The target is a RiboL-PSP-HEPN domain-containing protein from Pseudomonadota. Its site is a mostly helical surface with adjoining loops, where a nonpolar patch lies among charged side chains, many of them acidic.

Target sequence: MKQKLESYILQIENFNELGKAELIDYFAYFITVVNEEETATSKQLKECFDVLRIEPYSNIPSYLSQKCKRGKGKKFIKKSSGYILERAVELEIQKTLSTGPSKKETSFLLRNLIEDIANSHQRSFLQEAIDCYEIGAKRASIVLAWILTVNHLYEYIFKHKKMEFDSVLAANTDKRIKILKITTIDDFTEIPEGKFIEFCRSSKIITNDVRKILEEKLGTRNSSAHPSAISISELKATEFIQDLIENVVLKYKI

Starting binder, an 87-residue helical minibinder: MKREEKKKLKQLYKFLQALFSAYVKSKDKKEKKRIIKIIVKLIEKYFGGDPEIMELAKQLKNSKSEKEQADLMAMIIWLLKEILHEQ

Modelled complex:
Amino acid sequence: MKQKLESYILQIENFNELGKAELIDYFAYFITVVNEEETATSKQLKECFDVLRIEPYSNIPSYLSQKCKRGKGKKFIKKSSGYILERAVELEIQKTLSTGPSKKETSFLLRNLIEDIANSHQRSFLQEAIDCYEIGAKRASIVLAWILTVNHLYEYIFKHKKMEFDSVLAANTDKRIKILKITTIDDFTEIPEGKFIEFCRSSKIITNDVRKILEEKLGTRNSSAHPSAISISELKATEFIQDLIENVVLKYKI
Amino acid sequence: MKREEKKKLKQLYKFLQALFSAYVKSKDKKEKKRIIKIIVKLIEKYFGGDPEIMELAKQLKNSKSEKEQADLMAMIIWLLKEILHEQ
């Protein structure tokens, strides 16, 4: 119970700002929906406060009794063995929890990545991706993070690894690619991104682990940006950005 | 013929990326609306025969939400990148 309850509260937006009465509602949801018990008792609700070392609401039985009364403030239904949430209240909590970690917590994690980047132009571009994430534009944030990462690799290679890349490019047999070497940084855009990753690996500019990450994230970018895509989770967008910055941008420094 | 068309498409793609970046950086709702109008007109002019991109442009034109507008612009940019590399 303790470990499961602690994991559960991480999903609650602004948990530390909630009033003790509101916590009763969320704990009832934990007991009946997350922990799959038939009902929640006042004893079980108090145990949630005790496990988390939070001073409990002063009179949980009174709160439950009052919130069972018919009318505008009704939140609970009395059962023979305890209480359950009204359907509307349960659905409202479910909606709140389905966002995963709060946007404030996720935005904080993403903004910490900005501070790890020394280059001011890259910081500004990552800021754009995070700004999109914060307004709920998760597809935009993924696409921008991908563009940032690929442009970073273009600059890294042009400055530090051009000869290695050109050697592989000159040996290329793919007819879609007409250039034989990189003359300007814009020339990289003549190379399909999948082939670009392949060339980076063949030239040993990137490790095989980084190649696997880039190929996985290219697939995620493609499915996330496709018009038929239905939804993108906030967790997926966060992991996408973190993985690319930590494993590619910070690893291959310009 | 096709080479000249690809060159124009590459220039358009870069311009749309710059407009999208300007949209994201802007704090002026009026400027954001002007950027959206420019993007929609460019898509209508150059991709009027492409149903998938035109549907996104139509949705962008009618969108009221900054969240939706940013996602739609990103999807348009992605599809243009795919067209560039298919040919």

All structures and binding outcomes here come from a structure prediction model, and none has been measured in an assay.

At the start, binder helix 1 runs past target D186, T189 and E190 and on to L144, E128 and C132. Helix 4 covers the target from G136 to V143, the region from R221 to P227, and the area around E193. Helix 3 reaches target P227. Each design is made from the best one so far, called the parent, and is compared with it.

Design 1 combines F20->L in helix 1 with W78->Y in helix 4. In the parent, F20 rests on target L144, and W78 lies against target R221, N222 and A225. For this pair, the model expects binding to rise. L20 still meets L144, while Y78 keeps the tryptophan's partners and adds target H226. Binder Q17 also comes to rest on target I147, and binder K81 on target E193. The smaller side chains may let both helices settle closer, though neither substitution can be credited alone. Both are carried forward.

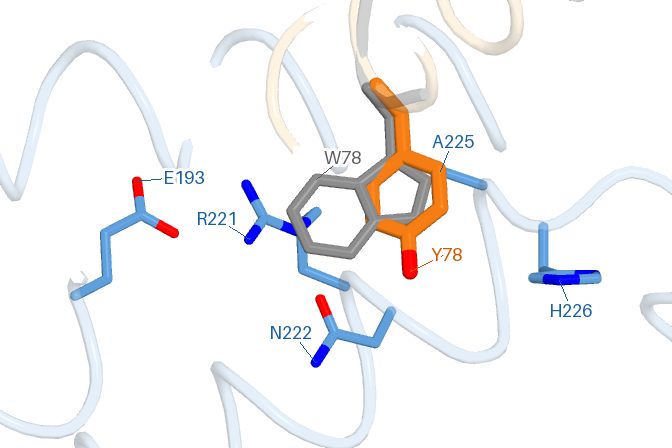
W78->Y beside target R221, N222, A225 and H226, with the old side chain in gray, the new one in orange and target residues in blue. Only one of the repeated predictions is pictured each time, with dashes for its possible hydrogen bonds; only those that persist from model to model count as bonds in the text.

Design 2 makes S21->R in helix 1, where the serine forms a hydrogen bond with target E128. Our model suggests that this enhances recognition of the target. R21 forms a salt bridge with E128 and lies against both it and target F125, while binder E52 loses touch with target P227. Arginine probably suits this spot because its long stem can cover an aromatic ring while its charged tip pairs with the carboxylate. This design becomes the parent.

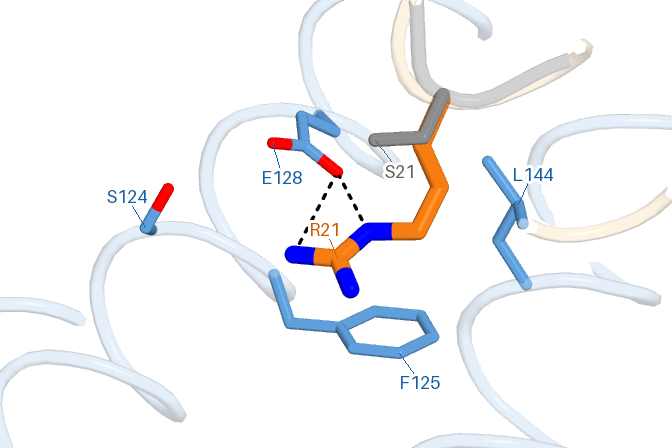
S21->R with target S124, F125, E128 and L144.

Design 3 tries R21->Q, replacing the arginine that touches target F125 and pairs with E128. When this is modeled, the complex is strongly destabilized. Q21 still touches both residues, but a hydrogen bond to E128 replaces the salt bridge. The contact between binder E52 and target P227 returns. Since the partners at position 21 are unchanged, the missing positive charge is the likeliest cause. The parent keeps R21.

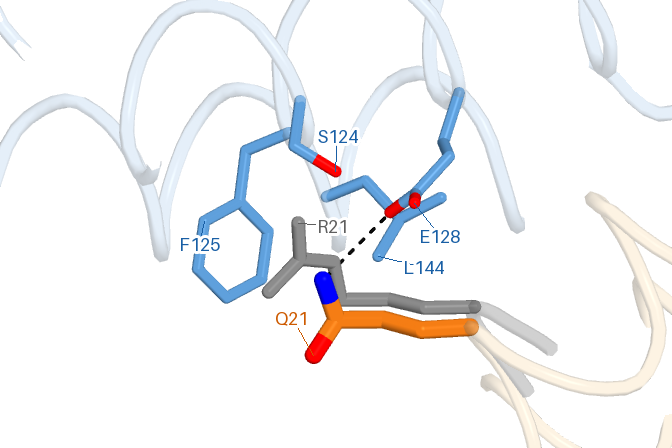
R21->Q with target S124, F125, E128 and L144.

Design 4 places Q59->R in helix 3, where the glutamine has no lasting contact with the target. For this substitution, the model expects tighter binding. R59 makes no lasting contact either, so the interface does not explain the gain. A change in the binder's own stability or surface charge is one possibility. R59 is carried forward.

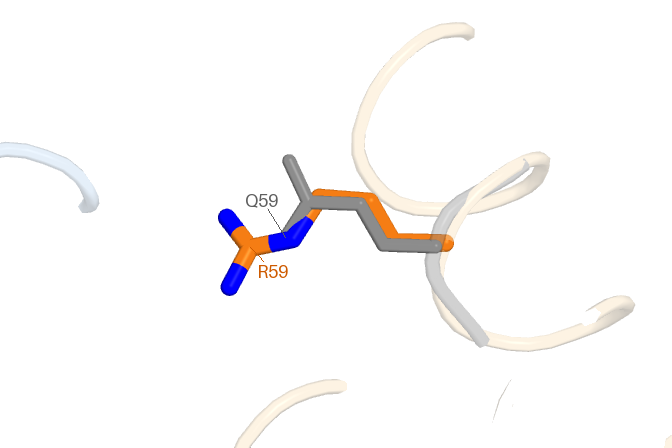
Q59->R, with no target residue near enough to be drawn.

Design 5 makes I77->A in helix 4, at a residue that does not consistently touch the target. Our model suggests that this hinders recognition. A77 also stays clear of the target, and binder M75 picks up contacts with target A225 and P227. The isoleucine may support the packing that positions helix 4, a job that a methyl group would do poorly. The parent retains I77.

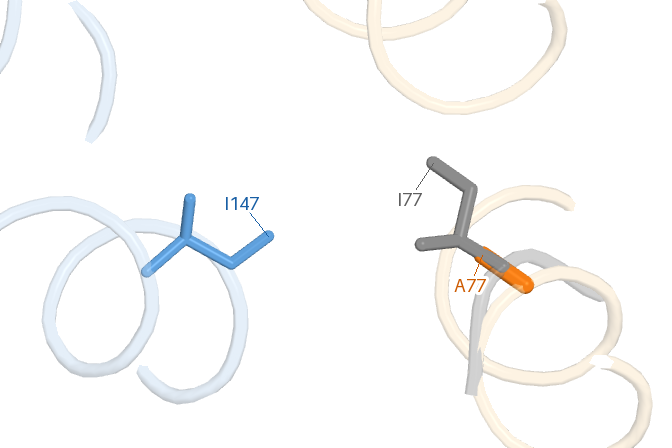
I77->A with target I147.

Design 6 pairs L20->A with D71->K. In the parent, L20 sits on target L144, while D71 in helix 4 touches target A137 and R139 and forms hydrogen bonds with the backbone of R139 and A140. When the pair is modeled, the complex is greatly destabilized. The binder can no longer be placed reliably, so no new contacts can be read. An aspartate can accept hydrogen bonds from exposed backbone amides near the start of a helix, which lysine cannot do, and alanine offers L144 less nonpolar surface. Either loss or both could be responsible, and neither substitution is kept.

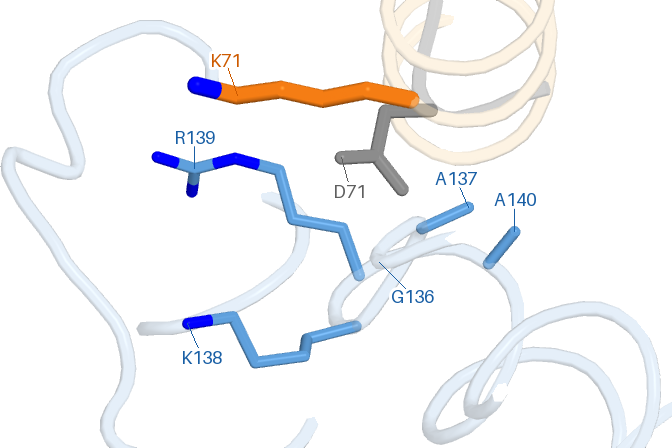
D71->K laid onto the parent's pose, with target G136, A137, K138, R139 and A140.

Design 7 tries R21->I, again at the arginine that covers target F125 and bridges to E128. Here the model expects binding to fall steeply. I21 touches E128 but has neither the salt bridge nor the F125 contact, and binder V24 trades target E128 for D131. Serine, glutamine and isoleucine all fare worse than arginine, which suggests that this position needs reach together with positive charge. R21 stays.

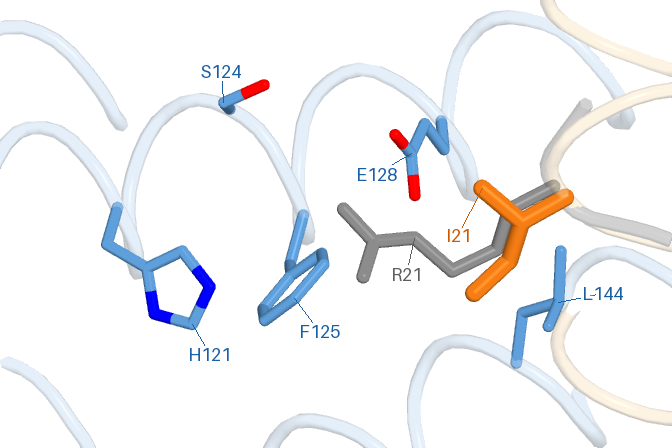
R21->I with target H121, S124, F125, E128 and L144.

Design 8 introduces I38->E in helix 2, where the isoleucine makes no persistent contact with the target. Our model suggests that this greatly enhances recognition. E38 does not engage the target either, and the contacts offer no explanation for so large an effect. Glutamate is generally more at home on a helix surface than a branched nonpolar residue, and it might pair with nearby binder lysines, but this is conjecture. The design becomes the parent.

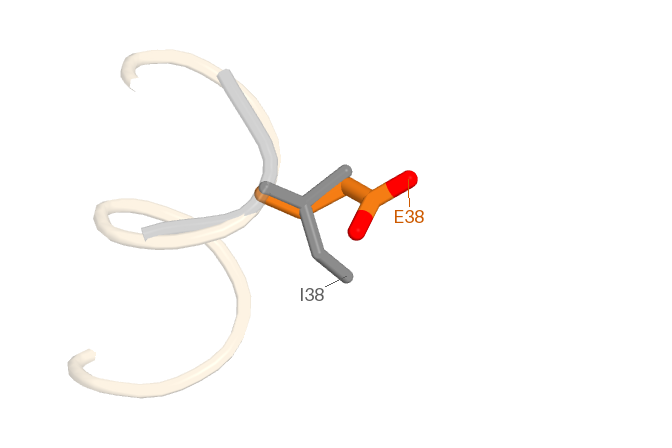
I38->E, with no target residue close enough to appear.

Design 9 combines R3->P and K25->R, both in helix 1. R3 has no regular partner on the target, and K25 forms a salt bridge with target E128. When these are modeled, the complex is essentially unaffected. P3 remains off the interface, while R25 preserves the bridge and also lies against E128. Proline is probably tolerated because it falls so near the start of the helix, and arginine conserves the charge at position 25. The parent is unchanged.

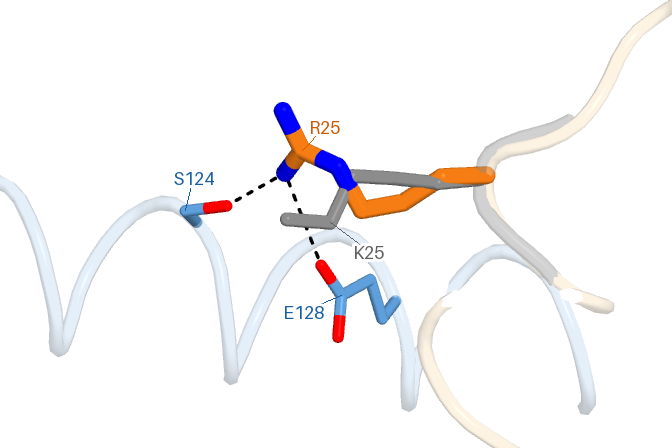
K25->R, made alongside R3->P, with target S124 and E128.

Design 10 makes K67->A in helix 4, where the lysine leans on G136 in a target loop. For this substitution, the model expects binding to hold. A67 touches G136 and also target A137. The contact seems to need only the part of the side chain nearest the backbone, with little contribution from the charge. The substitution is not carried forward.

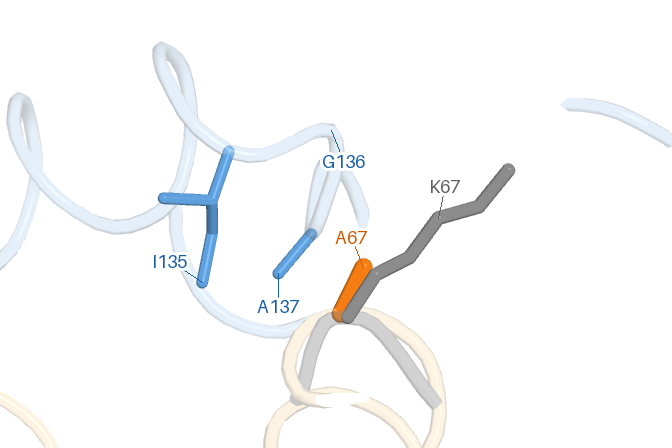
K67->A with target I135, G136 and A137.

Design 11 pairs V24->A in helix 1 with L79->M in helix 4. V24 lies against target E128 and C132, and L79 against target P227. Our model suggests that the pair has little effect on recognition. A24 keeps E128 but loses C132, M79 still meets P227, and binder K25 loses its salt bridge to E128. These lost contacts appear dispensable, unless the methionine is making up for them. The parent keeps V24 and L79.

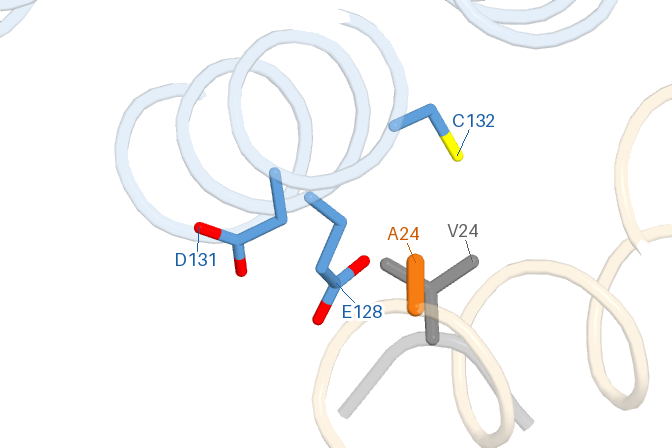
V24->A with target E128, D131 and C132.

Design 12 tries K6->S early in helix 1, where the current parent's lysine forms a salt bridge with target E190. When this is modeled, the complex is about as stable as before. S6 has no lasting contact with the target. Binder K10 also pairs with E190 in the parent, which may make the bridge from K6 redundant. The parent stays as it is.

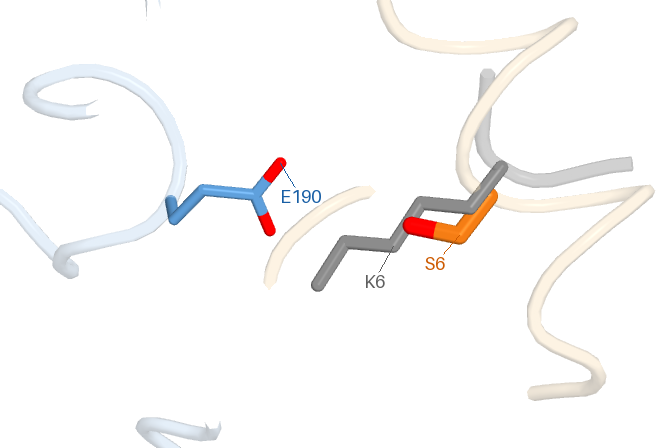
K6->S with target E190.

Design 13 makes K25->R alone, at the lysine that pairs with target E128. The model expects binding to stay level. As in design 9, R25 keeps the salt bridge and adds packing against E128. Lysine and arginine look interchangeable here, so it is unlikely that R3->P was hiding a benefit in that design. K25 is retained.

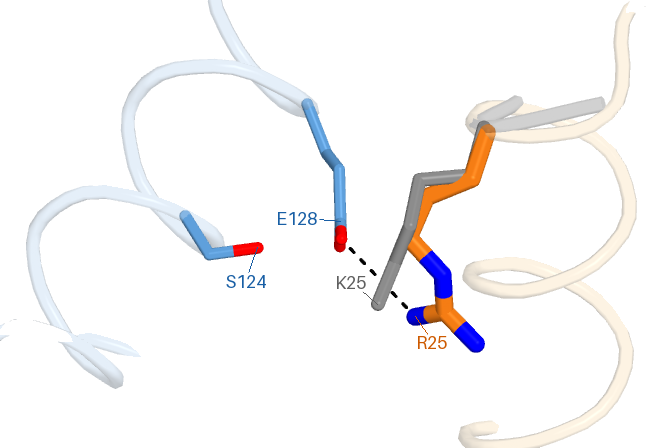
K25->R on its own, with target S124 and E128.

Design 14 combines M54->R in helix 3 with L84->Y in helix 4. Neither original residue is in regular contact with the target. Our model suggests that recognition is largely unaffected. R54 stays off the interface, whereas Y84 lies against target E190 and forms a hydrogen bond with it. Binder M75 gains target A225, but binder K6 loses its bridge to E190. Binder K81 stops packing against target E193 and sits near the similarly charged target R221. The gains and losses may cancel, and neither substitution is kept.

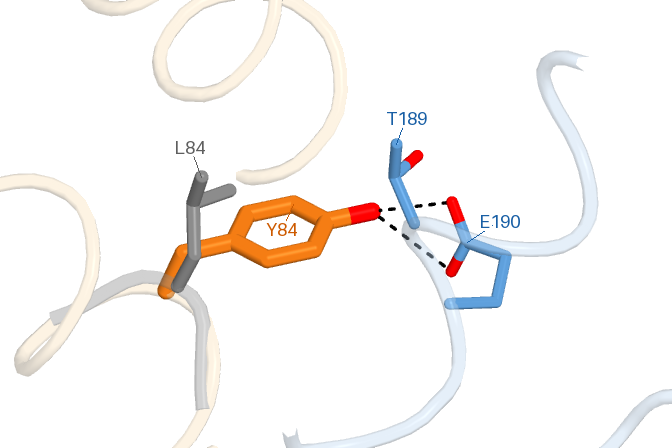
L84->Y, made alongside M54->R, with target T189 and E190.

Design 15 isolates L84->Y, at the leucine that has no consistent target partner. When this is modeled, the stability of the complex hardly moves. Y84 engages target E190 in the same way, and the changes at binder K6 and K81 recur, which ties them to the tyrosine. Binder K10 adds a hydrogen bond to the backbone of target D186. The tyrosine seems to rearrange this polar region without improving it, and by comparison M54->R appears neutral. The parent keeps L84.

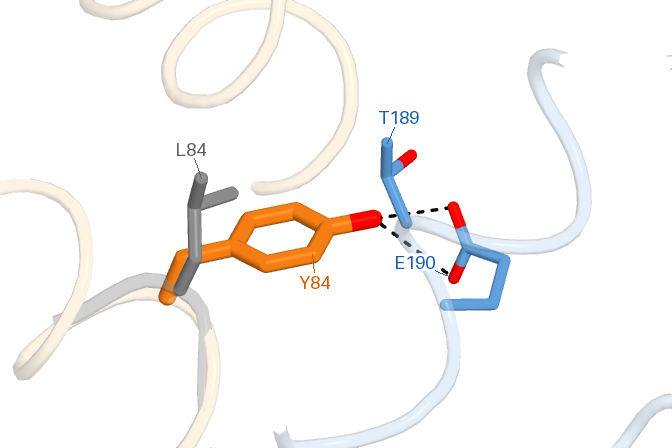
L84->Y on its own, with target T189 and E190.

Design 16 pairs Q17->K in helix 1 with D71->A in helix 4. Q17 rests on target I147, and D71 touches target A137 and R139 while bonding to the backbone of R139 and A140. For this pair, the model expects binding to drop sharply. It finds no dependable placement for the binder, so the new contacts are unknown. Alanine cannot make the aspartate's hydrogen bonds, and lysine would bring a charge beside nonpolar I147. Both designs that replace D71 lose their placement, which points to the aspartate, although each carries another substitution that could contribute. Neither change is kept.

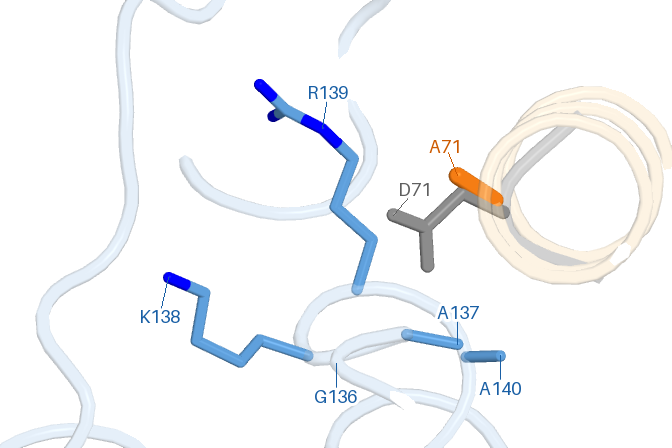
D71->A laid onto the parent's pose, with target G136, A137, K138, R139 and A140.

The best overall is design 8, which carries F20->L, S21->R, I38->E, Q59->R and W78->Y. It is predicted to bind far better than the starting binder, and its interface is modeled with confidence.

Final sequence: MKREEKKKLKQLYKFLQALLRAYVKSKDKKEKKRIIKEIVKLIEKYFGGDPEIMELAKRLKNSKSEKEQADLMAMIIYLLKEILHEQ

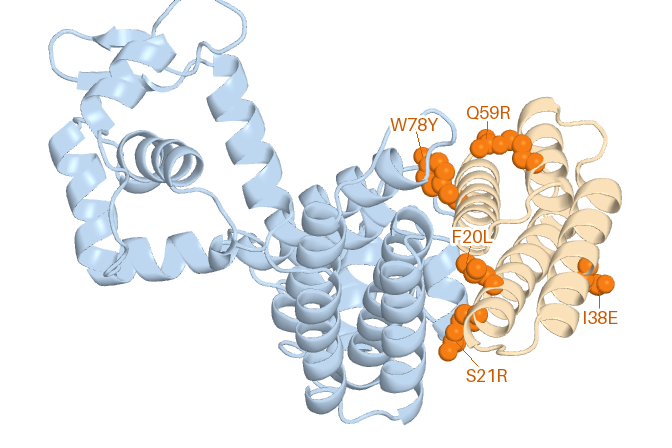
The whole final complex, with the target in pale blue, the binder in pale orange and the side chains that differ from the start as orange spheres.

Against this target, the predictions favor an interface carried by binder helices 1 and 4. The clearest preference is for arginine at binder position 21, long enough to cover target F125 and charged to pair with E128. They also appear to favor aspartate at position 71, bonded to the backbone of target R139 and A140, although that residue is never changed alone. Leucine at 20 against target L144 and tyrosine at 78 against target R221, N222, A225 and H226 are favored as a pair over the bulkier originals. Binder Q17 and A74 cover more of the nonpolar patch, at target I147, A140 and V143. Away from direct contact, the predictions prefer binder E38, R59 and I77, for reasons that remain uncertain.

Binder positions 6, 24, 25, 67, 79 and 84 tolerate the substitutions tried, and extra contacts there bring no predicted gain. The changes to avoid are an uncharged side chain at 21, a cut to alanine at 77, and replacement of D71, at least in company with alanine at 20 or lysine at 17.